Computed Nanobody Variants Against the Mor Transcription Activator Domain of Enterococcus

Target, Mor transcription activator domain-containing protein: MVEKELLNSFYQELAELLGEEAMLVFFEHYQGLVISVPKKLYSGKKLAERLAILPPIDLKTKQHLAQKYGYSQRQIERLIKEKQKEDFT
Starting nanobody: EVQLVESGGGLVQPGGSLRLSCAASGFTFSRYAIAWFRQAPGKEREFVAESIGEGTNAYGASVVGRFTMSRDDSKNTVYLQMNSLRAEDTAVYYCAARRLGSRNRNYDYWGQGTLVTVSS

The two are predicted to dock like this:
């Protein structure tokens, strides 16, 4: 049982945001470690792979998808190009 | 059959650099975090660094700023760049793999290790 009043301030914040169970899993996995979390929630590589198997989509649809997933249109196009190059060599 | 094969160990002077490699086979590389551990004689095994994927890495406090993880998914390989080496970095370095998303932090697979000796 977690003694909430004794929590380190970082773990107190995590418990309040996520719940005690999730905070404890985080503590067990990452205590004492230095980690840089990614800025993007979604994988650009996986998104590019999804888009590469679809028919060509117009500019407005590309802009919508980029906004939805937190990427610019240019970033998505670049990742698709890099994936296509990997597949042809 | 799962294999993790470390390489790149050797003898180096204090302040020097080495780059370790861990080549993986036999499992879906993208579903695993790959970590480096080290064990000095007479000491318990120590976490060094871990690649979670897509450039997200975790480091033990004793190596942050000196060691850098990198990962090449096309070669199923992780690298540990070790700079500013010190005598206390002397150890056998092991590569290990854990399934992403497991509630416990257990490493399913281990390599045989590569020796790093830092001595003048």
């Amino acid at each position: 049982m977690v003694e909430k009043e004794l929590l380190n301030s970082f773990y107190q914040e995590l418990a309040e945001l996520l719940g005690e169970e999730a905070m404890l899993v985080f503590f067990e996995h990452y205590q004492g470690l230095v980690i840089s979390v990614p800025k993007k929630l979604y994988s650009g590589k996986k998104l590019a792979e999804r888009l590469a198997i679809l028919p060509p989509i117009d500019l407005k649809t590309k802009q919508h998808l980029a906004q939805k997933y937190g990427y610019s249109q240019r970033q998505i196009e670049r990742l698709i190009k890099e994936k296509q190059k990997e597949d042809f060599t | 059959e799962v294999q993790l094969v470390e390489s790149g160990g050797g003898l180096v002077q204090p302040g020097g650099s080495l780059r370790l490699s861990c080549a993986a086979s036999g499992f879906t590389f993208s579903r695993y975090a790959i970590a480096w551990f080290r064990q000095a004689p007479g000491k318990e095994r120590e976490f060094v660094a871990e690649s979670i994927g897509e450039g997200t890495n975790a480091y033990g406090a004793s190596v942050v700023g000196r060691f850098t993880m990198s990962r090449d998914d096309s070669k199923n390989t992780v690298y540990l760049q070790m700079n500013s080496l010190r005598a206390e970095d002397t150890a056998v370095y092991y590569c290990a793999a854990r399934r992403l998303g497991s509630r416990n932090r257990n490493y399913d697979y281990w390599g045989q290790g590569t020796l790093v000796t830092v001595s003048s």

The target is a bacterial protein, possibly one domain of a longer one, of a family named for activating transcription. All structures, contacts and binding changes described here were computed; none was confirmed by measurement. Binder residues are numbered sequentially along the chain shown, not by an antibody scheme.

The site on the target combined a helical stretch (E21, V25, E28, H29, Y30), a short strand (V34, I35, S36) and neighbouring loops (L33, V37, P38, S43). It therefore offered acidic, greasy and polar surfaces side by side. In the starting model, CDR2 of the binder lay along the strand, where Y59 paired backbone to backbone with V34, T56 rested against I35 and P38, A58 touched L33 and I35, and E54 hydrogen-bonded to S43. CDR3 faced the helix: R103 formed a salt bridge with E21, and R105 reached the backbone of H29. Framework residues F47 and V64 covered L33 and V34. Each variant below was compared with the parent, meaning the best design up to that point.

Variant 1 carried T56F + Y59M in CDR2 and S102K in CDR3. It outperformed the starting design in silico and became the parent. T56 had touched I35 and P38; F56 also reached Y30 and V37. M59 kept the backbone pairing with V34, while K102 lost the backbone hydrogen bond that S102 had made to H29. The larger aromatic side chain probably suited this greasy patch, but the three substitutions were not separated.

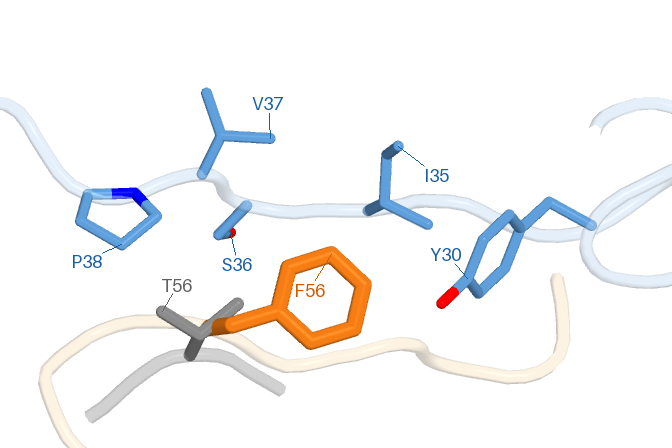
Close-up of T56F, with the old side chain in gray, the new one in orange and target residues Y30, I35, S36, V37 and P38 in blue. Dashes in these pictures mark polar contacts in a single prediction; some don't hold up in repeat predictions, and the text doesn't count them.

Variant 2 carried F56I, in the middle of CDR2. The predicted effect was strongly negative, and the parent was kept. F56 had lain against Y30, I35, V37 and P38; with I56 the model no longer gave a dependable placement, so no replacement contacts can be read. Isoleucine is greasy too, which suggests that the size and aromatic ring of phenylalanine mattered, not merely its dislike of water.

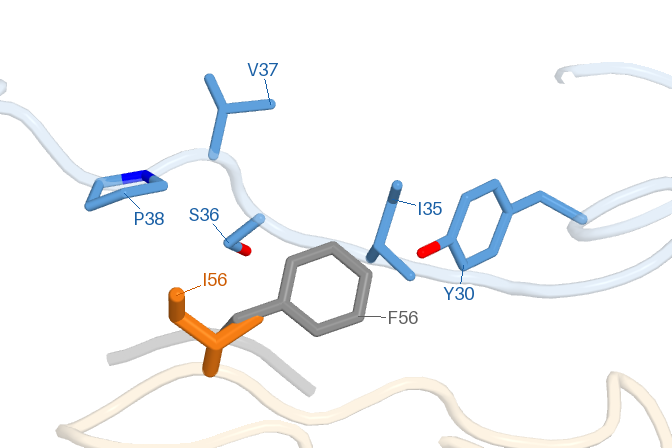
Close-up of F56I beside target residues Y30, I35, S36, V37 and P38.

Variant 3 carried A58V, two positions further along CDR2. It scored far below the parent, which stayed in place. A58 had made only light contact with L33, V34 and I35, and the placement of V58 was too uncertain to interpret. A plausible reason is bulk: valine is larger than alanine, and the space beside the strand may have been limited.

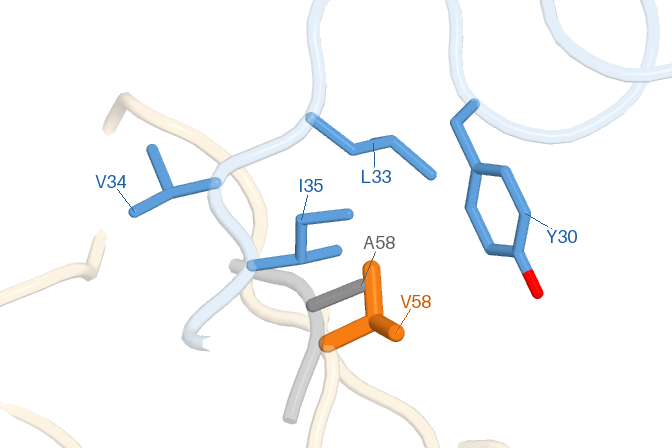
Close-up of A58V beside target residues Y30, L33, V34 and I35.

Variant 4 carried R105A, near the end of CDR3. It was predicted to be neutral, so the parent did not change. The side chain of R105 had hydrogen-bonded to the backbone of H29 and rested against that residue. A105 gave up the hydrogen bond but still touched E28 and H29, and K102 gained a backbone hydrogen bond to H29. That new bond may have offset the loss.

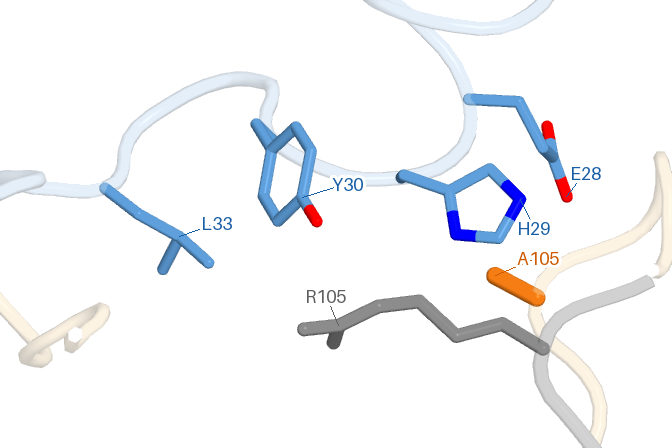
Close-up of R105A beside target residues E28, H29, Y30 and L33.

Variant 5 combined F56Q + M59L in CDR2 with R105H in CDR3. It was predicted to be strongly deleterious, and the parent was retained. The parent's F56 covered the greasy patch, M59 paired with V34 through its backbone, and R105 held H29. None of the three new residues had a reliable modelled position. Polar glutamine would be expected to suit the patch around I35 and P38 poorly, though the combination does not show which substitution did the harm.

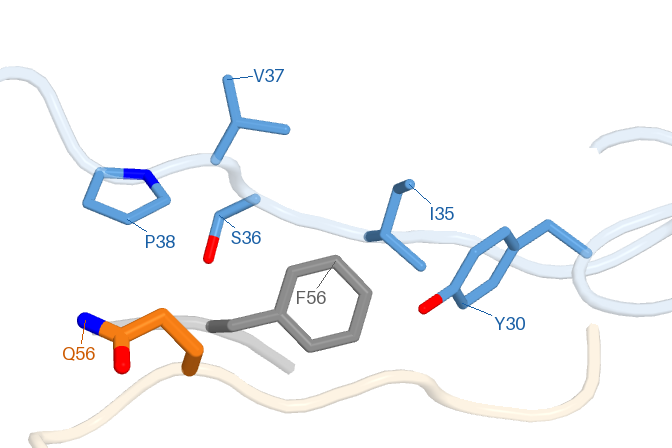
Close-up of F56Q beside target residues Y30, I35, S36, V37 and P38.

Variant 6 combined N57T in CDR2 with L100F + R105K in CDR3. It scored above the parent and replaced it. T57 kept the backbone pairing with S36, and K105 kept both the side-chain hydrogen bond to the backbone of H29 and the contact with that residue. Position 100 had no steady target contact before or after. Elsewhere, A58 settled against L33 and K102 gained a backbone hydrogen bond to H29. These shifts may have contributed, but the gain cannot be assigned to any one substitution.

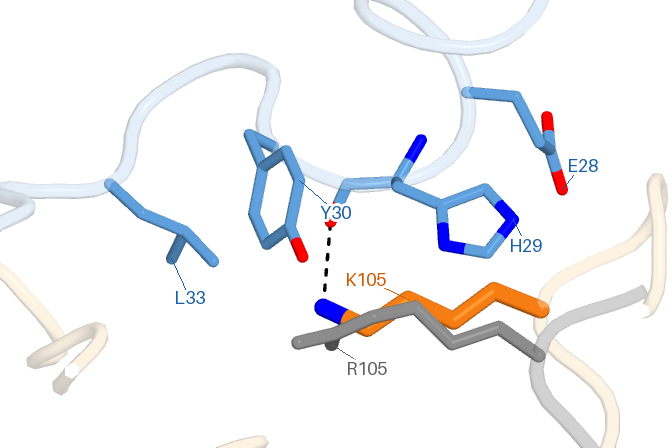
Close-up of R105K beside target residues E28, H29, Y30 and L33.

Variant 7 carried I52T, at the start of CDR2. The predicted effect was positive, and this design became the parent. I52 had only grazed Y30, and T52 made no steady contact with the target at all, so the contacts do not account for the improvement. One possibility is that a polar side chain was better suited than a greasy one to a position with so little to cover.

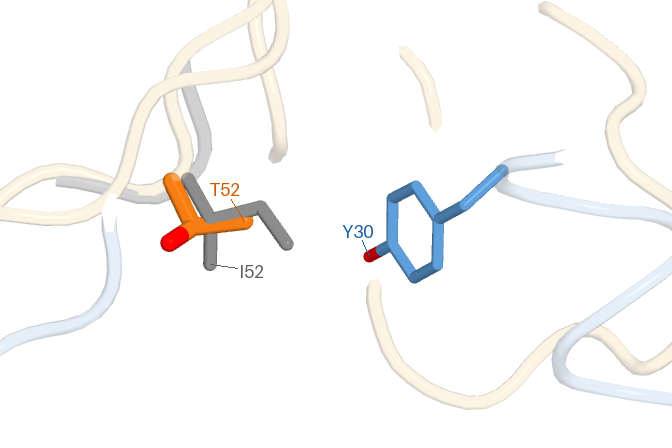
Close-up of I52T beside target residue Y30.

Variant 8 carried A58L, returning to the CDR2 position beside the strand. It underperformed the parent by a wide margin in silico and was not carried forward. A58 had rested against Y30 and L33; L58 kept both contacts and added I35. More contact thus came with a much poorer prediction, which again points to a cost of added bulk here.

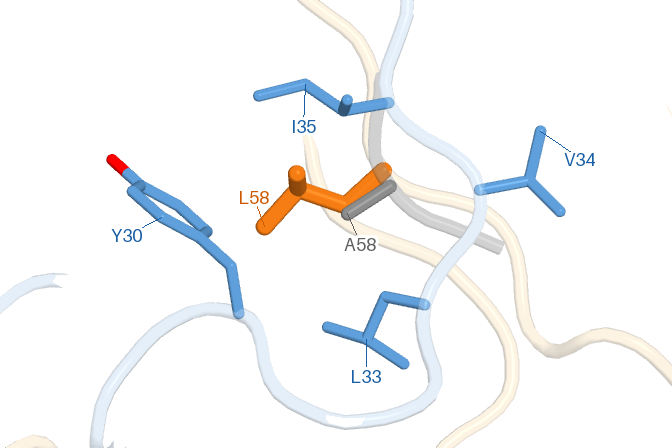
Close-up of A58L beside target residues Y30, L33, V34 and I35.

Variant 9 carried R98S, at the beginning of CDR3. It was predicted to be neutral, and the parent stood. R98 had made slight contact with H29, whereas S98 made none that was steady. The positive charge and length of arginine apparently contributed little at this position.

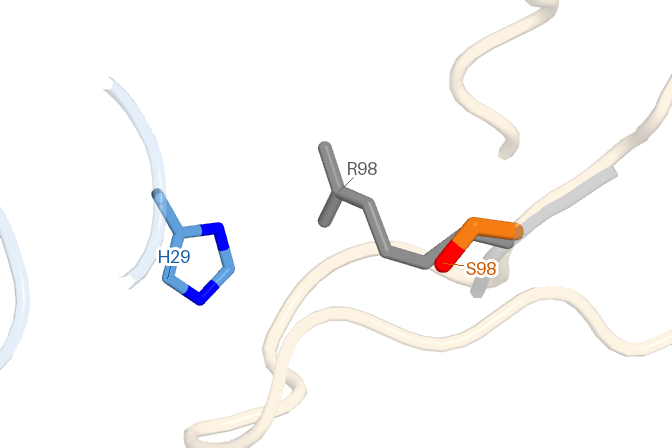
Close-up of R98S beside target residue H29.

Variant 10 combined A58G in CDR2 with R103Y + K105R in CDR3. It scored below the parent, which was kept. G58 lost the contacts with Y30 and L33, retaining only light touches on V34 and I35. Y103 kept its backbone hydrogen bond to H29 but exchanged the salt bridge with E21 for contact with V25. R105 preserved the contacts of K105. Loss of the charge pairing with E21 is one likely contributor, but the trimmed residue 58 is another.

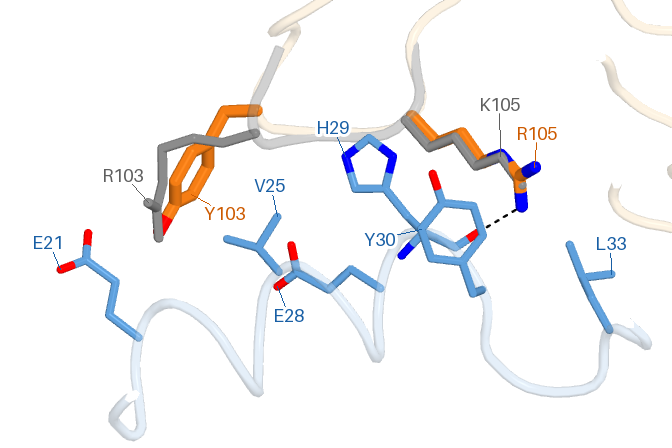
Close-up of R103Y + K105R beside target residues E21, V25, E28, H29, Y30 and L33.

Variant 11 carried G55D, next to F56 in CDR2. Its predicted effect was negative, and the parent remained. G55 had lightly touched S36, V37 and P38, while D55 concentrated its contact on P38. Proline offers nothing to pair with a negative charge, so the acidic side chain was probably a poor match.

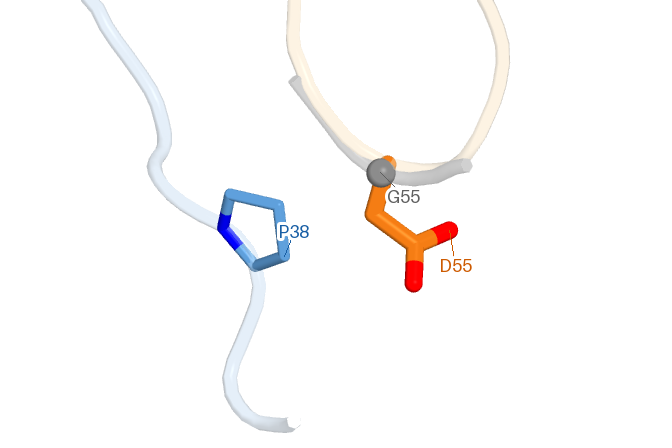
Close-up of G55D beside target residue P38.

Variant 12 combined F56N in CDR2 with R98Y + R103T in CDR3. It was predicted to be strongly deleterious, leaving the parent unchanged. The parent had F56 on the greasy patch, R98 lightly touching H29, and R103 paired with E21. The new residues could not be placed with confidence. Asparagine is small and polar where phenylalanine had been large and greasy, and threonine cannot form a salt bridge; either change could have contributed.

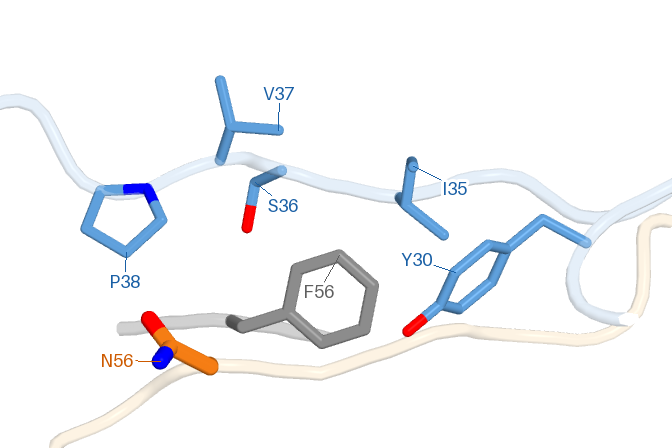
Close-up of F56N beside target residues Y30, I35, S36, V37 and P38.

Variant 13 carried T57V, in the stretch of CDR2 running along the target's strand. It came out neutral, and the parent was not replaced. T57 and V57 both paired backbone to backbone with S36. Since that link does not depend on the side chain, exchanging a polar group for a greasy one of similar size probably had little to disturb.

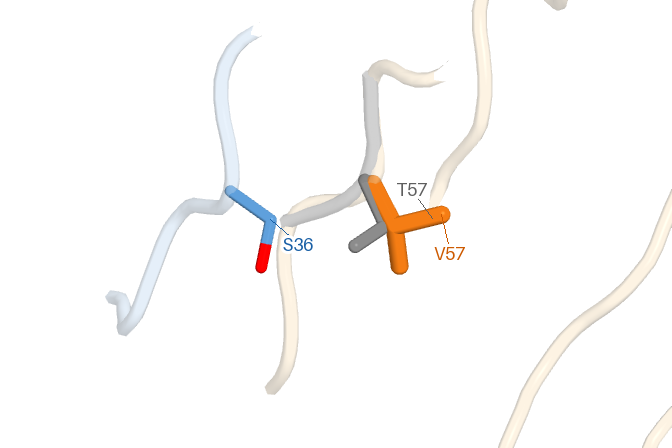
Close-up of T57V beside target residue S36.

Variant 14 combined T57K in CDR2 with R98L + R103K in CDR3. It scored about level with the parent, which was kept. K57 preserved the backbone pairing with S36, and L98 touched H29 as lightly as R98 had. K103 maintained the salt bridge with E21 and the backbone hydrogen bond to H29, while also contacting V25. Keeping a positive charge opposite E21 probably helped the set hold its level.

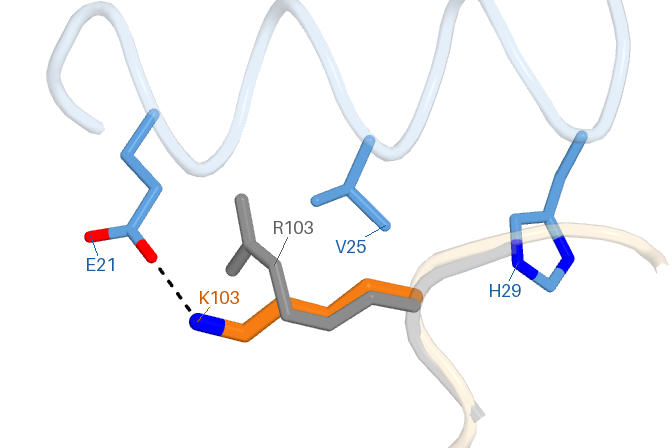
Close-up of R103K beside target residues E21, V25 and H29.

Variant 15 combined G55D + F56H in CDR2 with N104S in CDR3. It scored far below the parent and was set aside. H56 kept contact with P38 but lost Y30, I35 and V37. D55 only grazed P38, and S104 touched H29 lightly. The hydrogen bond from E54 to S43 and the backbone pairing of T57 with S36 also disappeared. Histidine is aromatic but smaller and more polar than phenylalanine, a likely handicap on this patch, though one of three changes.

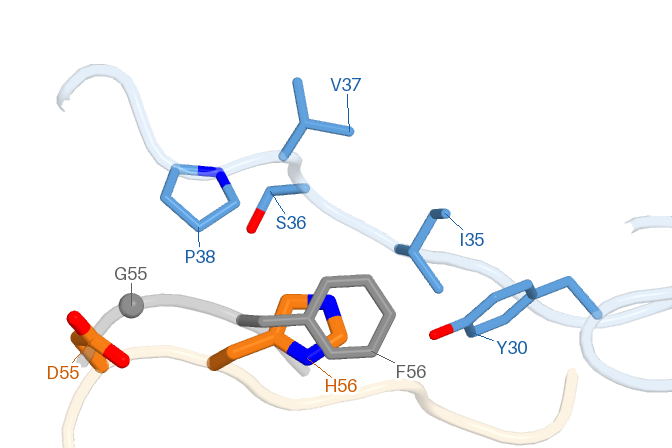
Close-up of F56H + G55D beside target residues Y30, I35, S36, V37 and P38.

Variant 16 combined E54V + T57N in CDR2 with K102Y in CDR3. The predicted effect was strongly negative, and the parent held. E54 had hydrogen-bonded to S43 and rested against it; V54 did neither and only brushed P38. N57 kept the backbone pairing with S36 and added a hydrogen bond to it. Y102 lost the backbone hydrogen bond to H29. Valine cannot hydrogen-bond through its side chain, which may explain part of the drop.

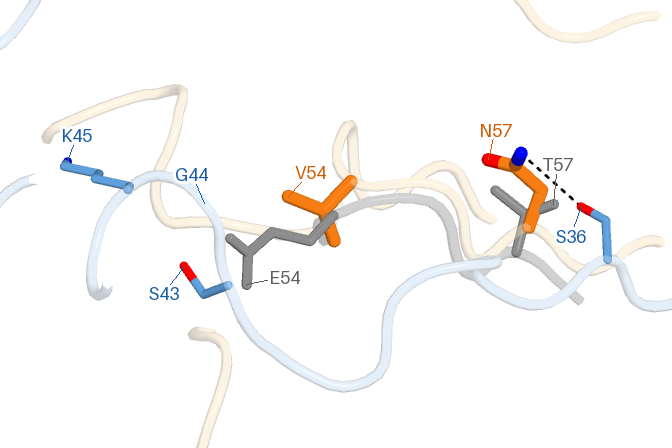
Close-up of T57N + E54V beside target residues S36, S43, G44 and K45.

Variant 17 combined F56P + A58I in CDR2 with R103Y in CDR3. It was predicted to be strongly deleterious, so the parent was kept. All three sites had contacted the target in the parent: F56 on the greasy patch, A58 against Y30 and L33, and R103 at E21 and H29. None of the replacements was placed dependably. Isoleucine brought extra bulk to position 58 and tyrosine removed a positive charge, but their shares in the result remain unknown.

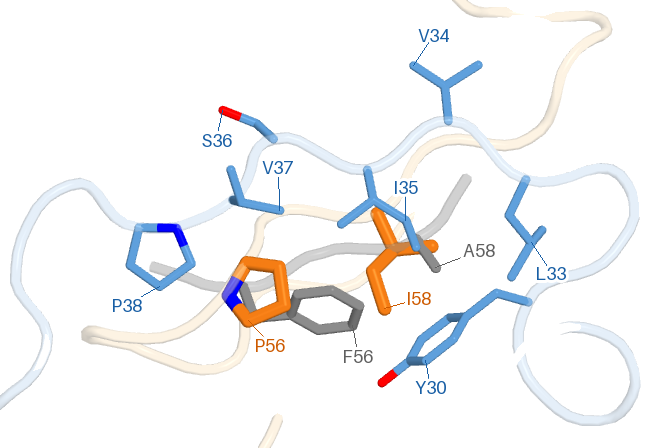
Close-up of F56P + A58I beside target residues Y30, L33, V34, I35, S36, V37 and P38.

Variant 18 combined E50V + F56V in CDR2 with R103N in CDR3. It underperformed the parent heavily in silico, and the parent stayed. V56 retained only a light touch on S36, and V50 lost the slight contact E50 had made with Y30. N103 no longer paired with E21. R98 and N104 gained hydrogen bonds to H29, while K105 lost its own. Those new polar links evidently did not compensate, perhaps because both the aromatic cover and the charge pairing were gone.

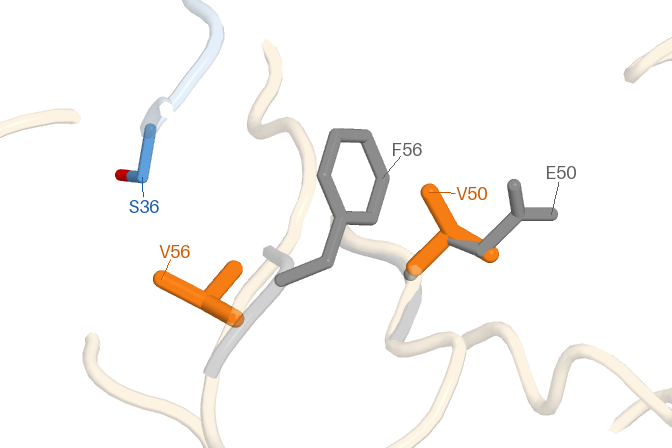
Close-up of F56V + E50V beside target residue S36, with the old binder laid onto the new pose.

Variant 19 combined E54Q + M59F in CDR2 with R103T in CDR3. It scored far below the parent and was not adopted. Q54 kept the hydrogen bond to S43, and F59 kept the backbone pairing with V34. T103, however, lost both the salt bridge with E21 and the backbone hydrogen bond to H29, leaving contact with V25. A58 also came away from Y30. The uncharged threonine is a plausible weak point, although the variant does not isolate it.

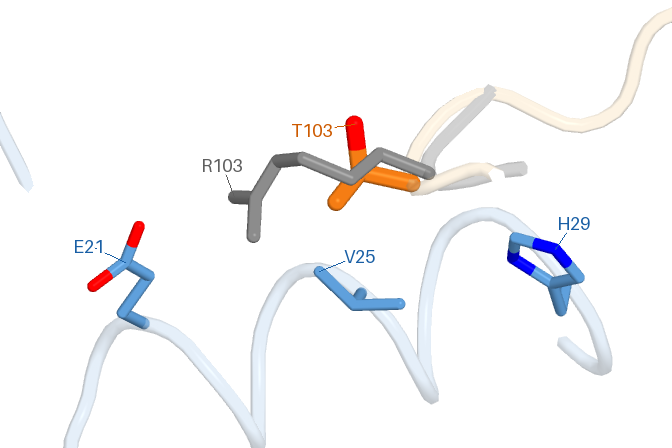
Close-up of R103T beside target residues E21, V25 and H29.

The best design overall was therefore variant 7, which carried T56F + Y59M + S102K + N57T + L100F + R105K + I52T relative to the start. It was predicted to bind far better than the starting design, with moderate confidence in its modelled interface.

Final design: EVQLVESGGGLVQPGGSLRLSCAASGFTFSRYAIAWFRQAPGKEREFVAESTGEGFTAMGASVVGRFTMSRDDSKNTVYLQMNSLRAEDTAVYYCAARRFGKRNKNYDYWGQGTLVTVSS

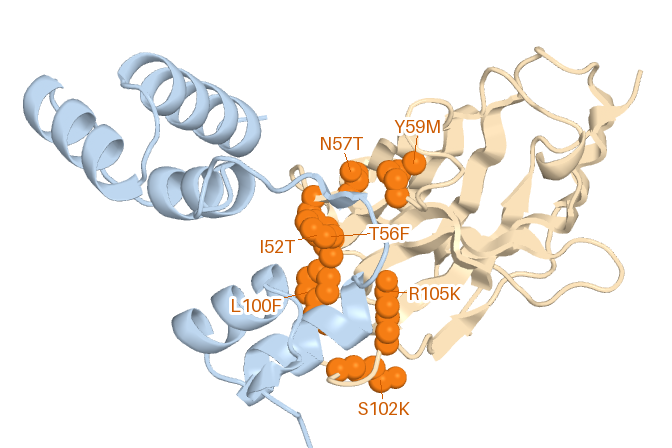
The whole final complex, with the target in pale blue, the binder in pale orange and the side chains that differ from the start shown as orange spheres.

Taken together, the predictions favor a binder that covers the greasy patch of Y30, I35, V37 and P38 with a large aromatic side chain at position 56. Phenylalanine was the best residue tried there. Isoleucine alone was much worse, and glutamine, asparagine, histidine, proline and valine all appeared in heavily losing combinations. Beside it, position 58 favored alanine: valine and leucine each failed alone, isoleucine did so in company, and glycine belonged to a poorer combination. Position 55 favored glycine over aspartate.

Facing the helix, the predictions favor a positive charge at position 103 to pair with E21. Lysine appeared in a neutral combination, while tyrosine, threonine and asparagine occurred only in losing ones, always with other changes. Glutamate at position 54 is worth keeping for S43, with the same caution about combined edits. Position 59 contributed backbone pairing with V34, and methionine was present in the best design, but its side chain was never tested alone.

Other positions looked more forgiving. Position 57 paired with S36 through its backbone, and threonine and valine scored alike there. Position 98 accepted serine, and position 105 tolerated alanine in an earlier parent. Position 52 favored threonine over isoleucine, without a clear reason in the contacts. What the predictions advise against is extra bulk at 58, a small or polar replacement at 56, and an acidic side chain at 55.